The target is a DUF3558 domain-containing protein from Streptomyces: MRTRTITAAVTGATLLLALVACDPAAEPTTESKPSAPSSSQPAGLTAKKAAAGLADATGVKTLGDPQDNTAGCSQEAAGEKPHANDCSQLITTDTVSIYEFETPKVAAHWVKQMGKQQDWRQVDRFALAFGARDQALTSDERRDELTRALEALVAKE

The starting binder is a nanobody, numbered sequentially along its chain: EVQLVESGGGLVKPGGSLRLSCAASGFIISSNVMAWFRQAPGKEREFVSAIRRGGSTYYADSVKGRFTISRDNAKNSLYLQMNSLRAEDTAVYYCAAAPYFSPSTGTLYDAVWGQGTLVTVSS

All structures and binding outcomes here are computed predictions, not measurements.

Does the Asn32→Tyr/Arg53→Leu/Pro103→Tyr/Asp110→Phe variant hold the target more tightly? Seemingly not; its predicted grip loosens sharply. In the starting binder, Arg53 and Asp110 form salt bridges with target Asp86 and Arg133, and Asn32 hydrogen-bonds to target Gln113. The variant cannot be placed reliably, perhaps because hydrophobic side chains cannot replace those charge pairs. The starting design remains the current lead.

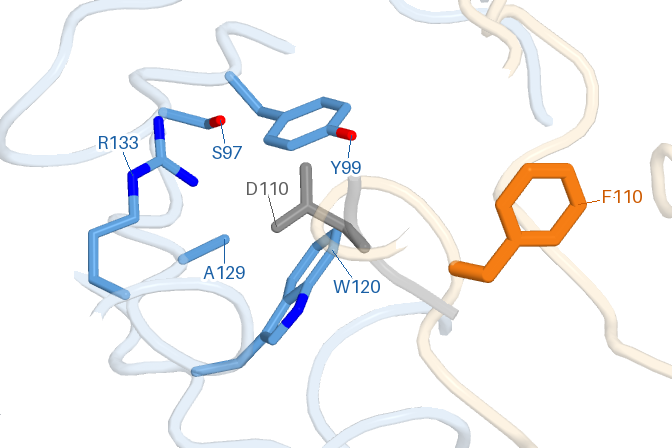
Asp110→Phe is overlaid on the earlier pose, with the old side chain gray, the new one orange, and target residues including Tyr99 and Arg133 blue. Throughout, dashed lines are the polar contacts of just the one model drawn; the discussion ignores those that don't recur across predictions.

Does Phe101→Tyr/Tyr109→Phe make the binder stick better? No, predicted binding stays roughly where it was, so neither mutation is kept. Binder residue 101 still hydrogen-bonds to target Gly72 backbone to backbone, which either side chain allows. Position 109 loses only glancing contacts.

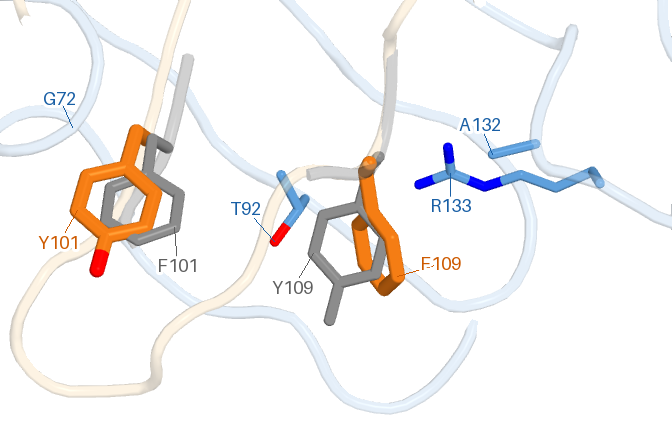
Phe101→Tyr/Tyr109→Phe is shown with target Gly72, Thr92 and Ala132.

Is Ser30→Asn/Tyr58→Met/Tyr59→Thr/Pro99→Ile good or bad for binding? Bad, the prediction says. Like the proline, binder Ile99 lies against target Tyr99, Trp110 and Trp120, but the binder shifts and its Arg52 loses hydrogen bonds to target Ala71 and Gln75. No single mutation can be blamed.

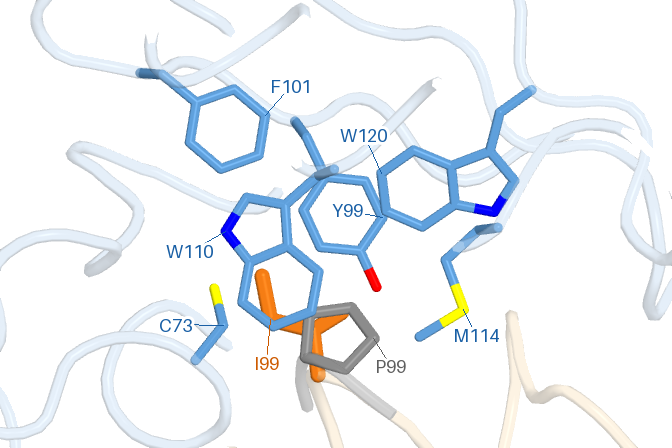
Pro99→Ile is shown with target Tyr99, Trp110 and Trp120.

Is the Arg52→Leu version a better binder than the current lead? No, it is predicted to be far poorer. This arginine in the binder's CDR2 loop hydrogen-bonds to target Ala71 and Gln75 and pairs with target Glu80. With leucine, no dependable binding arrangement emerges, suggesting that this patch needs a partner with a polar group.

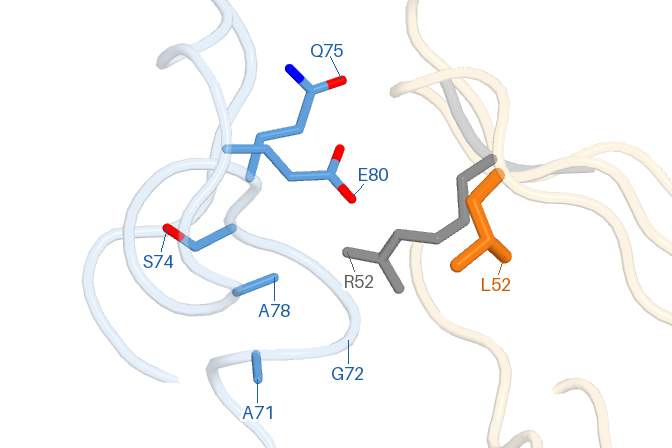
Arg52→Leu is shown with target Ala71, Gln75 and Glu80.

Does Phe27→Met/Ser31→Thr give tighter, looser or the same binding? About the same, as modelled, and the current lead stands. In the binder's CDR1, Met27 takes over the ring's contact with target Gln113, while Thr31 rests against target Asn85. The binder shifts and loses some hydrogen bonds elsewhere, possibly offsetting the new packing.

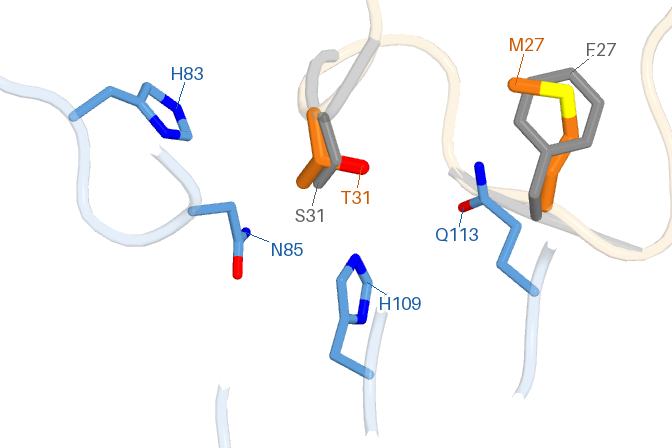
Phe27→Met/Ser31→Thr is shown in the new pose with target Asn85 and Gln113.

Does the Ser31→Asp/Pro99→Met variant hold on more tightly? Seemingly not; its computed grip stays similar, and it is set aside. Binder Asp31 gains a hydrogen bond to target Asn85, and Met99 reaches beyond the target's aromatic cluster to Cys73, Asp86 and Cys87. Added contacts do not guarantee a gain.

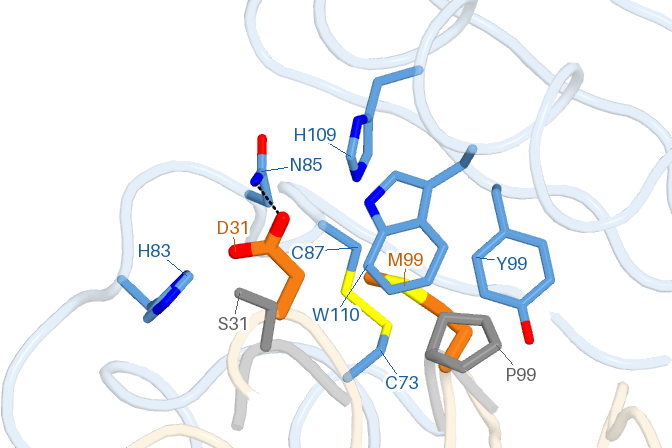
Ser31→Asp/Pro99→Met is shown with target Asn85, Tyr99 and Trp110.

Does Ser31→Asp alone make the binder stick better? Yes, it improves predicted binding, and this variant becomes the current lead. Where serine only brushes the surface, aspartate hydrogen-bonds to target Asn85, whose amide is a plausible partner for a carboxylate. By comparison, Pro99→Met appears to cancel this benefit in the previous step.

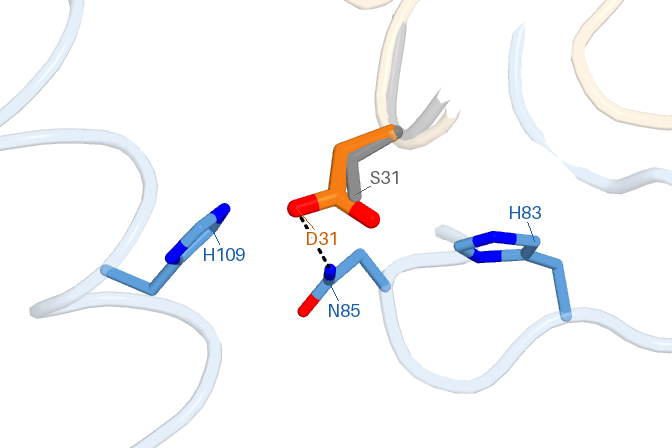
Ser31→Asp is shown in the new pose with target His83, Asn85 and His109.

Is Tyr100→Phe/Ser104→Thr good or bad for binding? It is predicted to be bad. In the binder's CDR3, the ring at 100 leaves target Asn69 and Leu90 for target Tyr99, Phe101 and Trp110. The binder moves, losing its Asp31 hydrogen bond and packing against target Gln113, which may outweigh the new contacts.

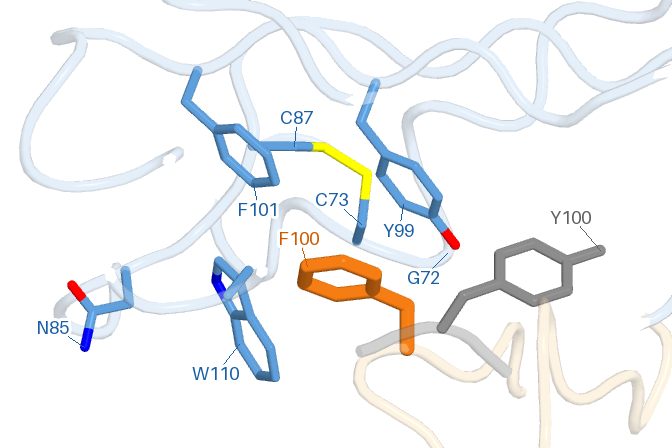
Tyr100→Phe is shown with target Tyr99, Phe101 and Trp110.

Is the Arg52→Asn/Tyr109→Phe version a better binder than the current lead? No, it is expected to be poorer. Binder position 52 trades a hydrogen bond to target Ala71 for one to Glu80, and position 109 moves from target Arg4 to Asn69 and Thr92. The binder's Asp31 bond also disappears, though the responsible mutation is unclear.

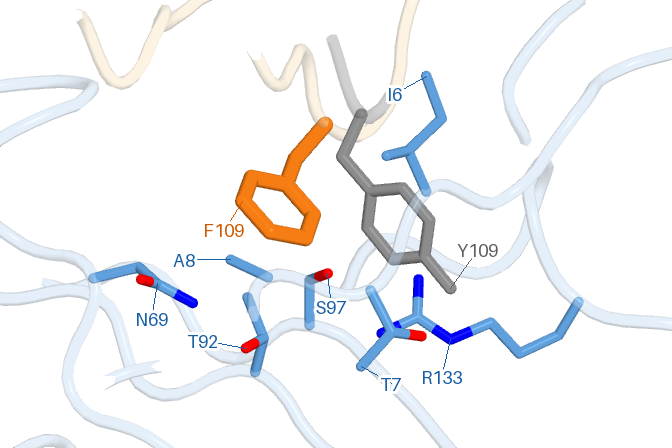
Tyr109→Phe is shown with target Asn69 and Thr92.

What is the verdict on Val33→Gly/Pro99→Ala/Tyr100→Gln/Phe101→Tyr: tighter, looser or the same? Looser, by prediction. Binder Ala99 no longer reaches the target's aromatic cluster, and the hydrogen bonds to target Gly72 and Asn85 vanish. Alanine may be too small here, although this step does not isolate it.

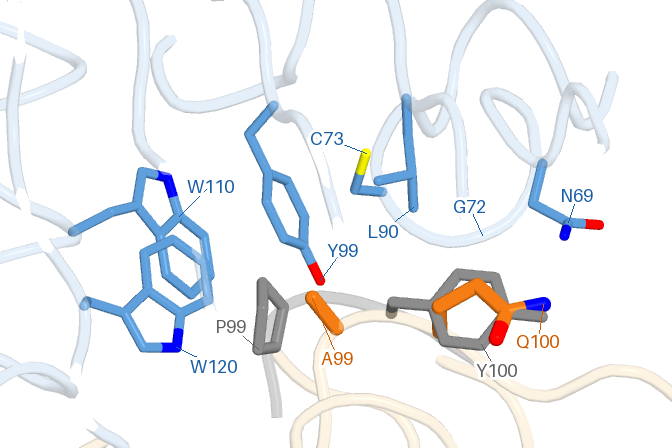
Pro99→Ala/Tyr100→Gln is shown with target Gly72, Leu90, Tyr99 and Trp110.

Does the Asp31→Leu/Ala98→Asn variant hold the target more tightly? Seemingly not; its modelled grip loosens greatly. Binder Leu31 cannot make aspartate's hydrogen bond to target Asn85, while position 98 hardly meets the target before or after. Losing aspartate is a plausible cause, but Asn98 could also disturb its own loop.

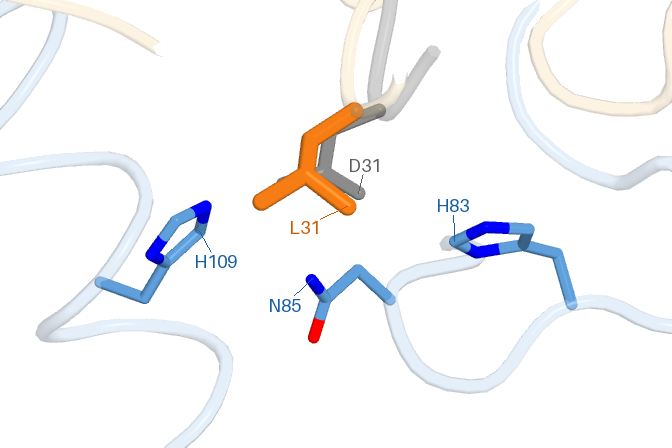
Asp31→Leu is shown with target His83, Asn85 and His109.

Does Ile28→Ala/Val33→Ile/Arg52→Tyr/Tyr100→Ala make the binder stick better? Yes, predicted binding improves, and all four mutations enter the current lead. Binder Tyr52 lies against target Gln75 and Glu80, replacing arginine's bond to Ala71, and its broad ring with a polar tip may suit that surface. Binder Ala100 keeps contact with target Gly72 and Cys73, Ile33 grazes that glycine, and Ala28 makes no lasting contact. The binder's Asp31 also gains a hydrogen bond to target His109. The credit belongs to the set.

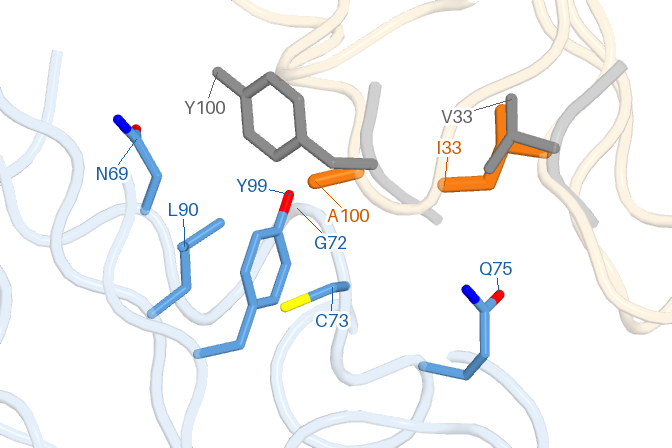
Val33→Ile/Tyr100→Ala is shown with target Gly72, Cys73 and Gln75.

Is Asp31→Ser/Pro99→Ala/Ala100→Asp/Thr105→Arg good or bad for binding? Very bad, according to the prediction. The variant has no trustworthy placement, so only the old contacts offer clues. It removes the binder's partner for target Asn85 and His109, shrinks the residue facing the aromatic cluster, and puts a charge where alanine meets target Gly72 and Cys73.

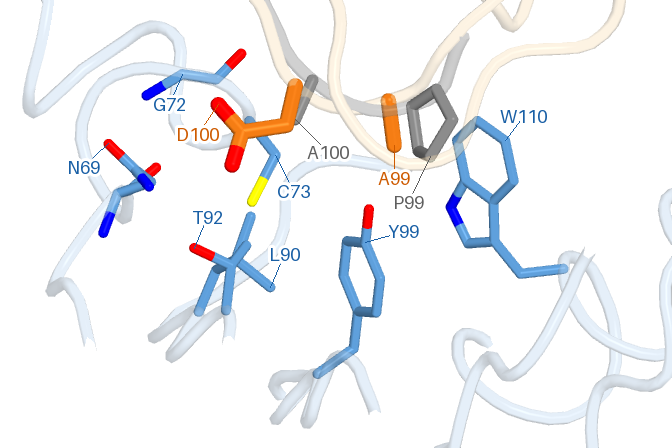
Pro99→Ala/Ala100→Asp is overlaid on the earlier pose with target Gly72, Cys73 and Tyr99.

Is the Asp31→Arg/Asn32→Gln/Tyr52→Thr/Ala100→Tyr version a better binder than the current lead? No, it is computed to be far poorer. The binder sits differently: its Arg31 pairs with target Glu80, its residue 32 abandons target Trp110 and Gln113, and its Thr52 loses touch. The new salt bridge apparently cannot make up for the old arrangement.

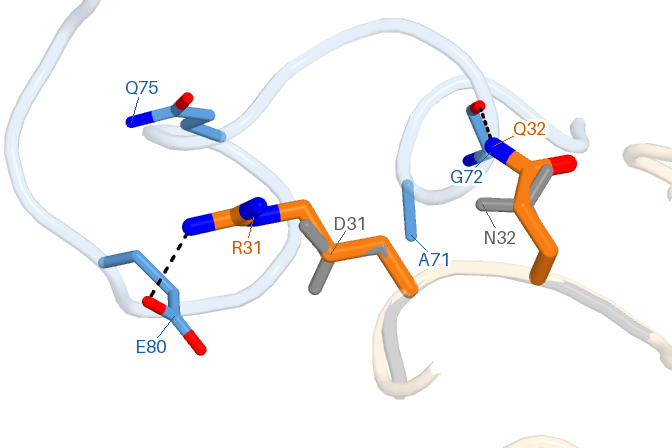
Asp31→Arg/Asn32→Gln is shown in the new pose with target Gly72, Gln75 and Glu80.

Does Tyr58→Asn/Pro99→Ile give tighter, looser or the same binding? Tighter, as modelled, making this the current lead. Binder Ile99 nestles among target Tyr99, Phe101, Trp110 and Trp120, a plausible home for a branched hydrophobic side chain. Binder position 58 gives up its hydrogen bond to target Glu80 while Gly54 gains one, and Asp31 loses both of its bonds. Pro99→Ile also appears in an earlier losing step, so its company seems to matter.

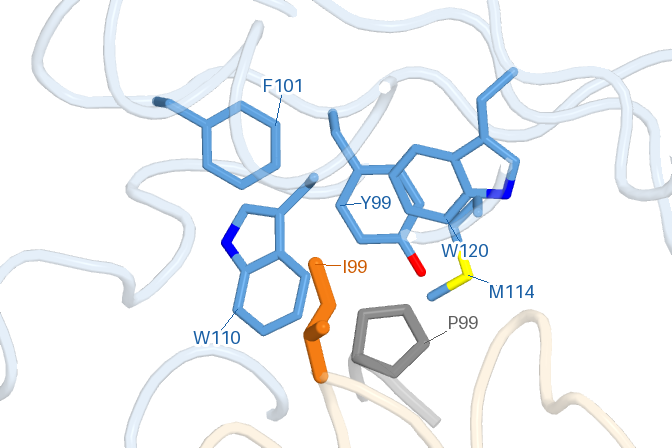
Pro99→Ile is shown with target Tyr99, Phe101, Trp110 and Trp120.

Does the Asp31→Ser/Tyr52→Asn/Phe101→Tyr/Asp110→Phe variant hold on more tightly? Seemingly not; its predicted grip is far weaker. Its position on the target is uncertain. Phenylalanine cannot reproduce binder Asp110's polar links to target Ser97, Tyr99 and Arg133, and Asn52 offers less packing surface than tyrosine, so both may contribute.

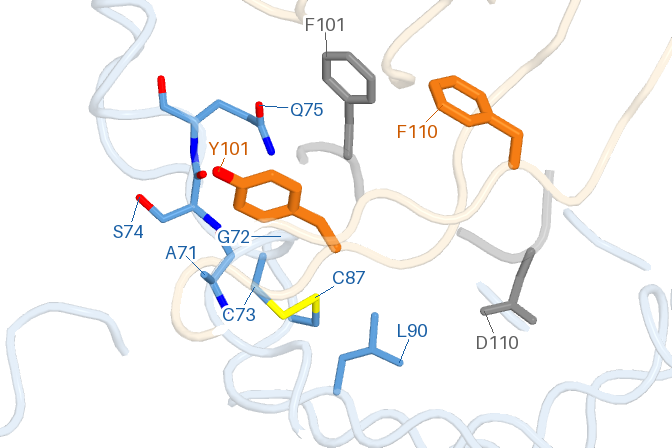
Phe101→Tyr/Asp110→Phe is overlaid on the earlier pose with target Gly72, Gln75 and Leu90.

Does Ile33→Met make the binder stick better? No, it makes predicted binding worse. Methionine loses isoleucine's contact with target Gln75, and the backbone of binder Phe101 loses its hydrogen bond to the same residue. A branched side chain may support this corner better than a flexible one.

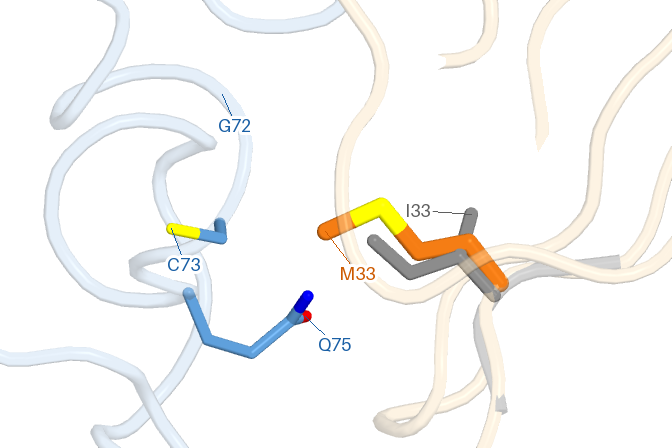
Ile33→Met is shown with target Gly72, Cys73 and Gln75.

Is Asp31→Asn good or bad for binding? It is predicted to be very bad. Both residues only skim the target here, so their direct contacts do not explain the drop. Elsewhere, binder Tyr109 and Asp110 lose hydrogen bonds to target Asn69 and Ser97. Since the mutation preserves size, the negative charge may be what matters.

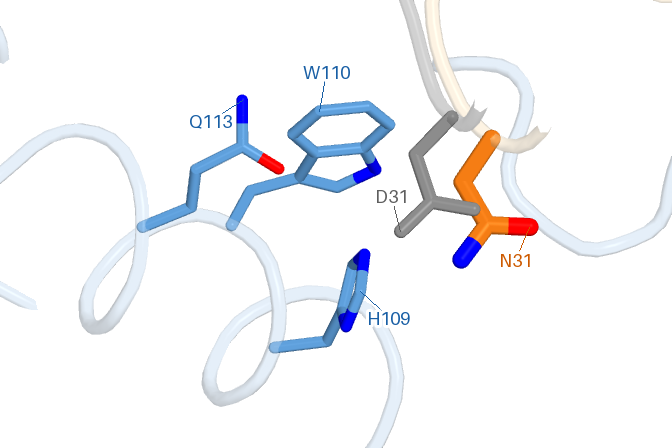
Asp31→Asn is shown with target His109, Trp110 and Gln113.

The best design overall carries Ile28→Ala/Ser31→Asp/Val33→Ile/Arg52→Tyr/Tyr58→Asn/Pro99→Ile/Tyr100→Ala. It is predicted to bind far better than the starting nanobody, with a confidently modelled interface.

Its sequence is: EVQLVESGGGLVKPGGSLRLSCAASGFAISDNIMAWFRQAPGKEREFVSAIYRGGSTNYADSVKGRFTISRDNAKNSLYLQMNSLRAEDTAVYYCAAAIAFSPSTGTLYDAVWGQGTLVTVSS

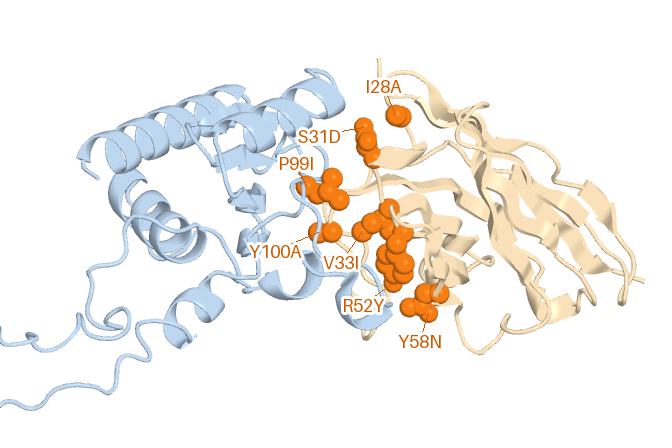
The final complex shows the target in pale blue and the binder in pale orange, with side chains that differ from the start as orange spheres.

For this target, the predictions favor a hydrophobic center surrounded by polar partners. In the binder's CDR3, Ile99 fills the cluster of target Tyr99, Phe101, Trp110 and Trp120, and alanine suffices at 100. The backbone of binder Phe101 bonds to target Gly72 and Gln75, Tyr109 meets target Asn69, Leu90 and Thr92, and acidic Asp110 engages target Ser97, Tyr99 and Arg133.

In CDR1, they favor aspartate at 31 and branched isoleucine at 33, both backed by single mutations, with Asn32 retained against target Trp110 and Gln113. In CDR2, they favor a large side chain with a polar group at 52, beside target Gln75 and Glu80. Binder Gly54 and Ser56 hydrogen-bond to that glutamate, and Arg53 pairs with target Asp86.

The predictions argue against leucine at binder position 52, methionine at 33 and removing the charge at 31. Alanine at 99 and phenylalanine at 110 also look unfavorable, though that evidence comes only from combined mutations.